Interviewer: The target is a DUF4142 domain-containing protein from Alphaproteobacteria.

Target sequence: MKRFVIASLALSLAVPAFAQSAAEKSGVNSLMGVPPKTEDFVKEAAASDMFEIASSKLAVERGDEATKAFAQQMLTEHQKTSEELKALVSGGKVKASLPDAMTSDQQNMLDKLNGLKGDDFNKQYHADQEAAHEDAVDLFKRYGDEGDNPELKAWAASTRPALEHHLQMAEELNK

Starting minibinder sequence: QWDLIRQLRRLYRRLRRNQQNRDDDGDDDGEEDQREQRMQRMMLMQVLLMMLRNGNYSPEERRMIYQVMQQL

This is the structural model for those sequences.
């Protein structure tokens, strides 16, 4: 990824917290390969797990056979990552707050799924899973490569292969 | 594996989804949230313009950059 010298220097020297969060929320960090700060990573990762768990609970109930199998694996593995992240935060080495809820955009995606059934549900869930895992792989790569908290960085790096596997499964499902 | 087209496609999908949600729920956001979102869009626009000015991109990459810009 190419980095702009001016943008990197501004981010490292005197960028206020709201501008750093805006760079993450806008997609600029993702485009530039820059990690979020620890607090934003924790919020994004936890919100992602909340969406995965909630949407996969719907898919276990409503999906076709292949969708149910995928969703059950998502429930098991994202519950595990959620507990691991919680333990890192509660253990005191990661100074961040866990969010109370997924983002409003994620809630809107969940609400749309909740209004669907049959093949329309399957198609939307498959698309949502591919998009969400593309986002998660990007996030965990950026933080695992250059995150600012050593323990969380190592955890992100160790978790990324599972997310990449989930993405491959979602891509196959979305064919 | 990272590539620029994939990243731009991800941004494009996210921006389109966010636009759809605002159109559906336009009264739910406060003035502060709208101001923050405008700043985020401006930041992304500035980066995309710098990329076009400073980089050698394929025609497809340039087309995707323009498509993302049109959603802002």
């Amino acid at each position: 990824m190419k980095r702009f010298v001016i943008a990197s220097l501004a981010l490292s020297l005197a960028v206020p917290a709201f501008a750093q969060s805006a760079a993450e929320k806008s997609g600029v960090n993702s485009l530039m390969g820059v990690p979020p700060k620890t607090e934003d990573f924790v919020k994004e990762a936890a919100a992602s797990d909340m969406f995965e768990i909630a949407s996969s609970k719907l898919a276990v109930e409503r999906g076709d056979e292949a969708t149910k199998a995928f969703a059950q694996q998502m429930l098991t593995e994202h519950q595990k990552t959620s507990e691991e992240l919680k333990a890192l935060v509660s253990g005191g080495k990661v100074k961040a707050s866990l969010p109370d809820a997924m983002t409003s955009d994620q809630q809107n995606m969940l609400d749309k799924l909740n209004g669907l059934k049959g093949d329309d549900f399957n198609k939307q869930y498959h698309a949502d899973q591919e998009a969400a895992h593309e986002d998660a792989v990007d996030l965990f790569k950026r933080y695992g490569d250059e995150g600012d908290n050593p323990e969380l960085k190592a955890w992100a790096a160790s978790t990324r292969p599972a997310l990449e596997h989930h993405l491959q499964m979602a891509e196959e499902l979305n064919k | 594996q990272w590539d620029l087209i994939r990243q731009l496609r991800r941004l494009y999908r996210r921006l389109r989804r966010n636009q759809q949600n605002r159109d559906d729920d336009g009264d739910d956001d406060g003035e502060e949230d709208q101001r923050e979102q405008r700043m985020q869009r401006m930041m992304l626009m500035q980066v995309l313009l710098m990329m076009l000015r400073n980089g050698n991109y394929s025609p497809e990459e340039r087309r995707m950059i323009y498509q993302v810009m049109q959603q802002l």

Designer: Every structure and outcome here is predicted, and none is measured.

Interviewer: The first step makes the binder replacements R10A, R14W and V47Y. What happens?

Designer: Predicted affinity decreases sharply. Y47 extends its reach from target V28 to L31 and M32, and W14 rests against target K25. But alanine gives up R10's hydrogen bond to target S30 and its salt bridges to D135 and D138. Removing a positive charge from that acidic patch is the likeliest cost. The starting design remains the baseline.

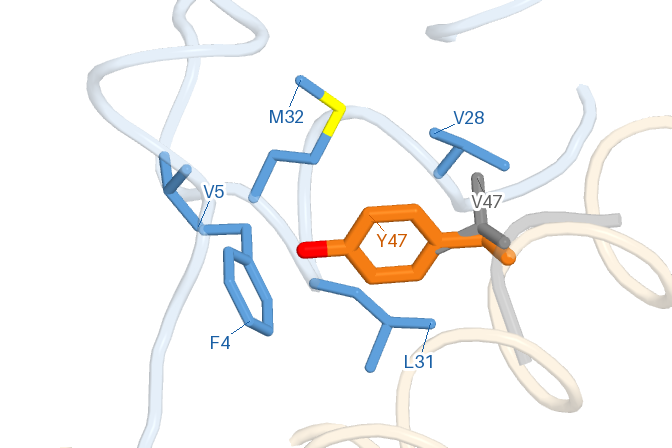
V47Y near target V28, L31 and M32, with the old side chain gray, the new one orange and target residues blue. Dashes in these pictures mark polar contacts in a single prediction; a bond that most other predictions lack is treated as absent in the text.

Interviewer: What about R10E, Q40R and L48I?

Designer: This variant is predicted to bind far more weakly, and is set aside. It has no reliable pose, so its contacts are unknown. Glutamate would plausibly be repelled by target E134, D135 and D138, where R10 sits, though the other replacements may contribute.

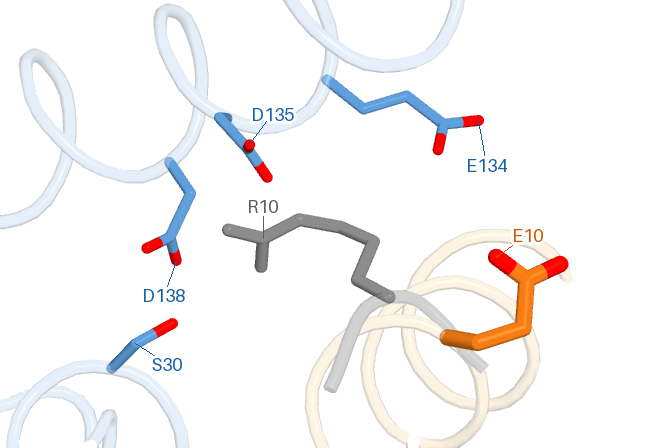
R10E with target S30, E134, D135 and D138.

Interviewer: Next come Q7R, D25H and M43I.

Designer: Predicted affinity increases, and this becomes the baseline. The binder shifts, and position 7 trades a hydrogen bond to target D138 for contact with L31. H25 meets target N108, where aspartate had no lasting partner, and I43 touches target S26 instead of A22, A23 and V28. Binder D24 gains a salt bridge to target K112, while R10 loses its bridge to D135. No single replacement can take the credit.

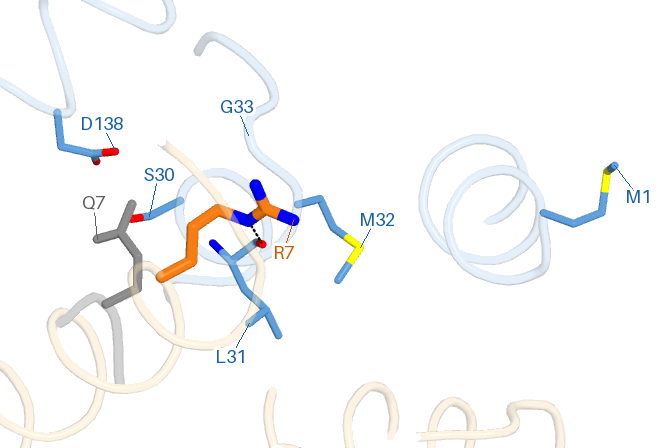
Q7R with target S30, L31, M32 and D138.

Interviewer: And W2Y, N18S and N54L on top of that?

Designer: The binder is predicted to bind more tightly, so all three carry into the new baseline. N18 only grazed target D105, whereas S18 hydrogen-bonds to it, and binder N21 gains hydrogen bonds to target S104 and D105. A small hydroxyl side chain may let this stretch of the first helix settle against the polar surface. Position 2 has no steady contact before or after, and L54 drops a backbone hydrogen bond to target K2.

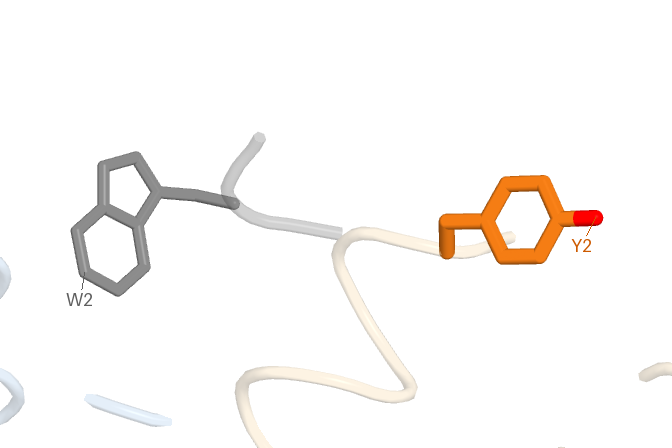
W2Y, with the old binder laid onto the new pose and no target residue close enough to draw.

Interviewer: How do N21Y, D24N and Y57L fare?

Designer: Predicted affinity decreases, so the baseline stays. Y21 hydrogen-bonds to target N108 but gives up S104 and D105. Neutral N24 loses both the salt bridge to target K112 and a hydrogen bond to N108, suggesting that the charge matters. Position 57, in a loop, stays clear of the target.

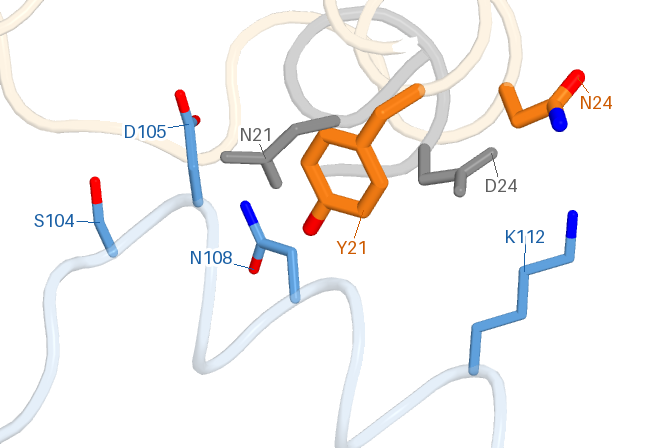
N21Y and D24N with target S104, D105, N108 and K112.

Interviewer: What do I5M, Q40S and L44V do?

Designer: They leave predicted affinity about the same and are not kept. The shorter S40 retains target S26 but loses K25, while V44 settles against S26, which leucine only brushed. Binder L11 moves from target L31 to G27, and position 5 stays off the interface. The gains and losses seem to balance.

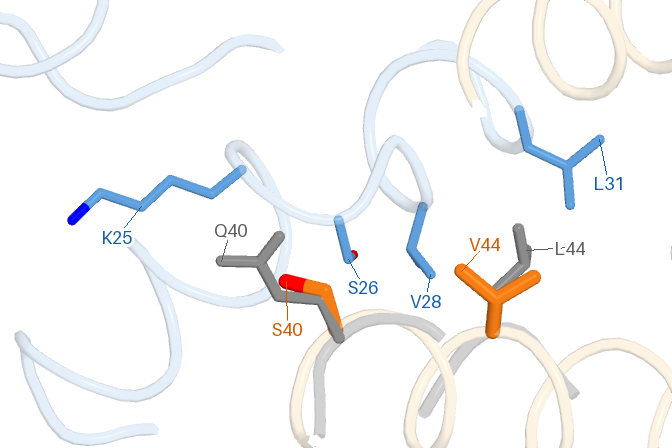
Q40S and L44V with target K25, S26, V28 and L31.

Interviewer: Suppose the step is Y2P, N21Y and L44V.

Designer: Predicted affinity is essentially unchanged, and so is the baseline. Y21 lies against target S104 and N108 without asparagine's hydrogen bonds, and P2 has no partner. V44 again meets target S26, with binder R14 and R17 gaining contact with target G27 and D105. Those gains may offset the loss at position 21.

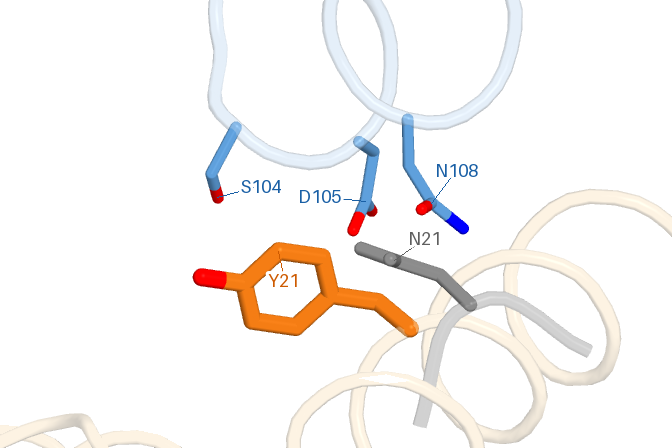
N21Y with target S104, D105 and N108.

Interviewer: And N21Y with Q40S and Q67E?

Designer: That combination is predicted to bind more weakly and is dropped. Y21 retains only target N108, and S40 only S26. Binder D24 and H25 also lose interactions with N108, while position 67 touches nothing. N21Y and Q40S have each been tolerated alongside L44V, so their effects probably depend on context.

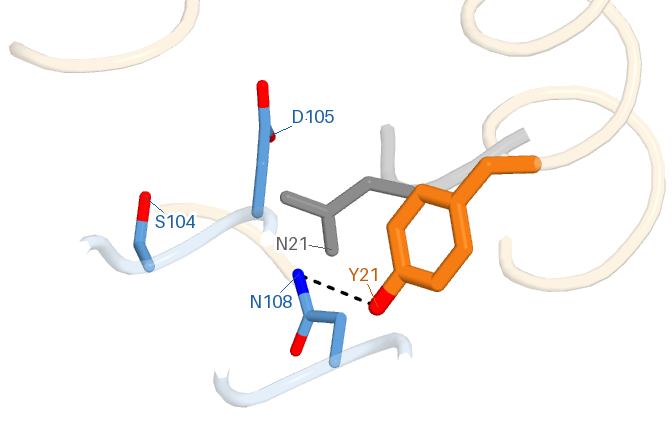
N21Y beside target S104, D105 and N108.

Interviewer: Where do R7F, R10E and D24G lead?

Designer: To a large decrease in predicted affinity, so we keep the baseline. No dependable pose emerges. Phenylalanine cannot make R7's hydrogen bond to the backbone of target L31, glutamate would face the acidic patch, and glycine cannot pair with target K112. Any of these could be responsible.

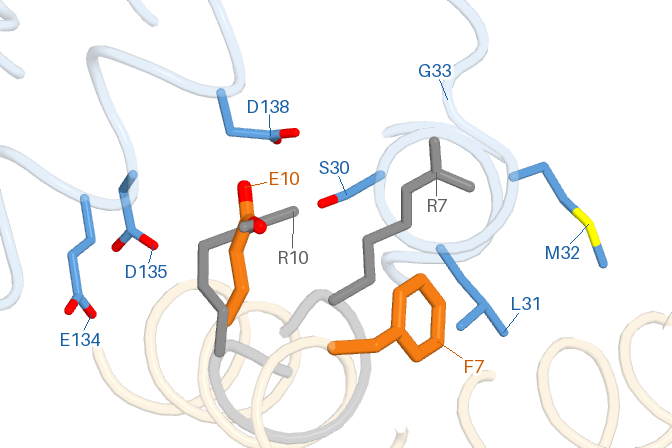
R10E and R7F, laid onto the earlier design's pose, with target S30, L31, E134, D135 and D138.

Interviewer: What follows from L8Y, N21Q and M51L?

Designer: Much weaker predicted binding, and none is retained. Y8 touches target L31 as leucine did, but L51 loses L31 and keeps only M32. The longer Q21 bonds to the backbone of target D105 and loses S104 and N108. Binder R17 also leaves target M109 for A131. These similar side chains may fit less well, though the contacts hardly explain so large a drop.

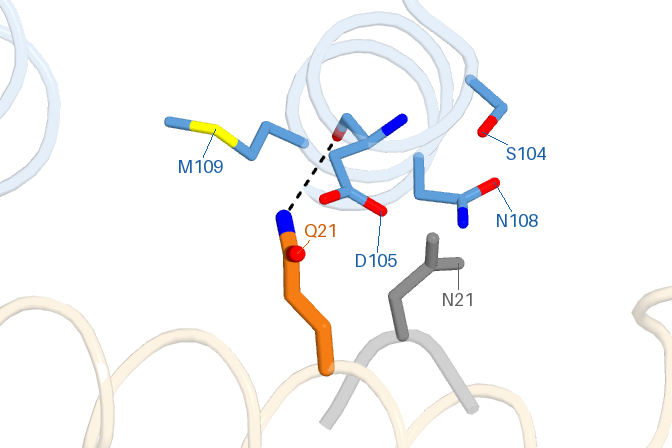
N21Q with target S104, D105, N108 and M109.

Interviewer: Now take L4G, E36R and I43L.

Designer: Predicted affinity decreases steeply, leaving the baseline in place. Reversing the charge at position 36, in the second helix, removes its salt bridge to target K25, a likely cost. L43 exchanges target S26 for A22 and V28, and G4 loses a faint touch with target L31. Binder R7 and N21 each lose hydrogen bonding too.

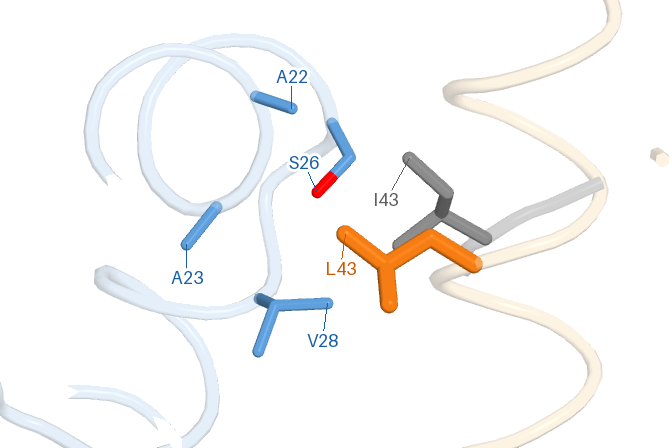
I43L with target A22, A23, S26 and V28.

Interviewer: How about R14L, S18R and L44I?

Designer: The result is predicted to bind more weakly and is not adopted. Leucine cannot supply R14's hydrogen bond to the backbone of target K25. R18 takes over that bond but abandons target D105, and neighbouring N21 loses its bond to target S104. I44's new contact with target S26 apparently does not compensate.

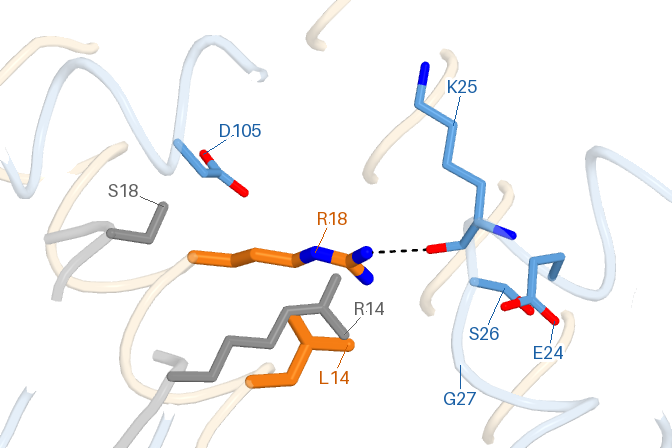
R14L and S18R with target K25, S26, G27 and D105.

Interviewer: What if N21Y and D24N come with D29M?

Designer: Again predicted affinity decreases, and the baseline holds. Y21 keeps only target N108, N24 loses N108 and K112, and the loop residue at 29 loses a glancing contact with target S104. The repeated result points toward D24's charge, although D24N never appears without N21Y.

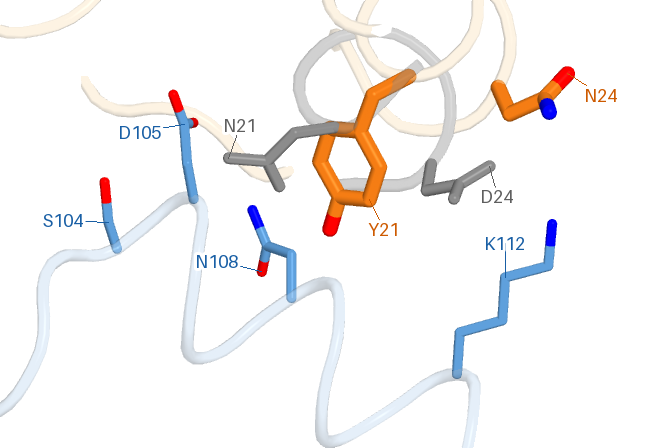
N21Y and D24N beside target S104, D105, N108 and K112.

Interviewer: And L4V, R17E and D29E?

Designer: Weaker binding is predicted, so these are left behind. R17 lies against target M109, whereas E17 merely skims A131. Arginine's long chain may suit methionine better, and its charge may suit the acidic surroundings. V4 and E29 lose faint contacts, the binder shifts, and its R7 and N21 give up hydrogen bonds.

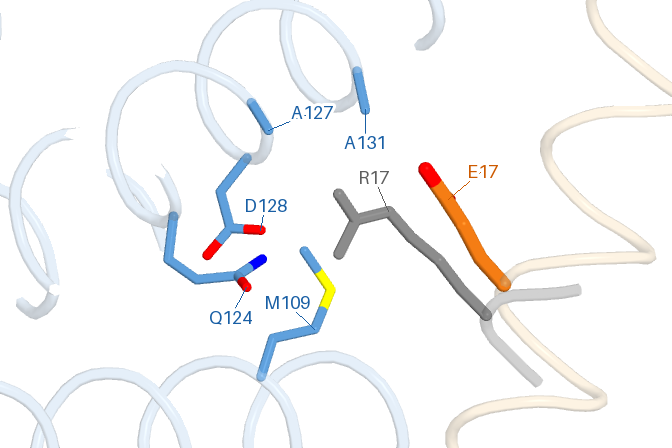
R17E with target M109, D128 and A131.

Interviewer: What comes of R14K, D29E and L48K?

Designer: A far lower predicted affinity, with no change of baseline. The pose is too uncertain to read. Lysine may not reproduce R14's bond to the backbone of target K25, and K48 would bring a charge near hydrophobic target L31, but both explanations are tentative.

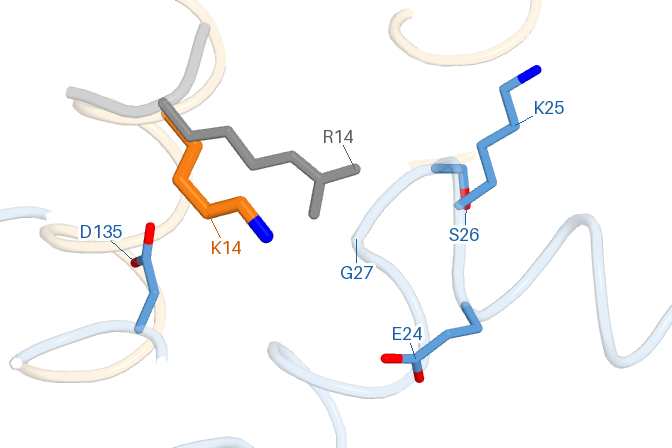
R14K with target E24, K25, S26, G27 and D135.

Interviewer: Then there are E36K, Q40K and L44G.

Designer: This version is predicted to bind much more weakly and is discarded. None of the new residues holds a steady contact. Both lysines replace partners of target K25, suggesting repulsion, and glycine may loosen the helix. The binder shifts, and its R7, R10 and N21 lose hydrogen bonds to target L31, S30 and S104, respectively.

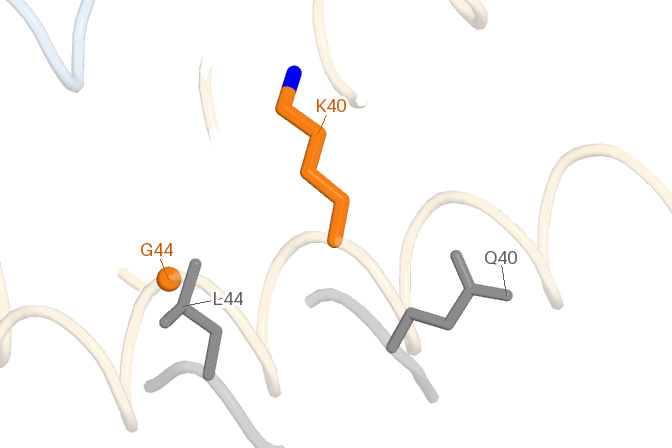
Q40K and L44G, with the old binder laid onto the new pose and no target residue close enough to draw.

Interviewer: Which design comes out best overall?

Designer: The baseline from the fourth step, carrying W2Y, Q7R, N18S, D25H, M43I and N54L. It is predicted to bind more tightly than the starting design, with a confidently modelled interface.

Final sequence: QYDLIRRLRRLYRRLRRSQQNRDDHGDDDGEEDQREQRMQRMILMQVLLMMLRLGNYSPEERRMIYQVMQQL

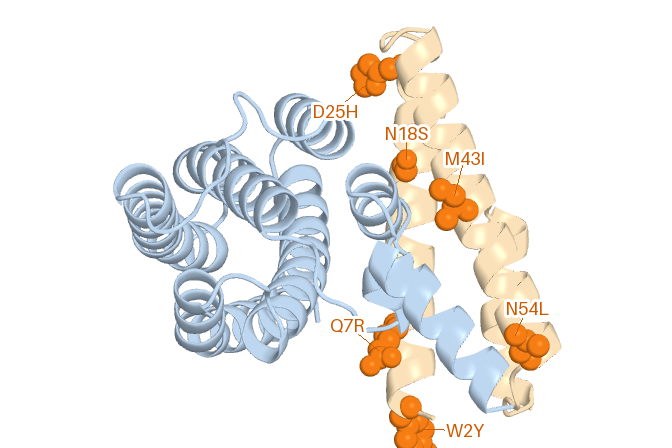
The final complex, with the target pale blue, the binder pale orange and side chains that differ from the start as orange spheres.

Interviewer: So what does this target want from a binder?

Designer: The predictions favor arginines along the first helix: R10 and R13 facing the target's acidic patch of E134, D135 and D138, R7 and R14 bonding to the target backbone, and R17 against target M109. Further along, they favor polar S18, N21 and H25 around target S104, D105 and N108. Acidic side chains at binder positions 24 and 36 pair with target K112 and K25, while hydrophobic L8, L11, V47 and M51 cover target V28, L31 and M32.

Binder Q40 and I43 lie against target S26, and serine at 40 or tyrosine at 21 is tolerated only in variants that also carry L44V. Since the replacements come in groups, individual roles remain inferences. The predictions chiefly argue against removing or reversing the charges at binder positions 10, 24 and 36, and against crowding positive side chains around target K25.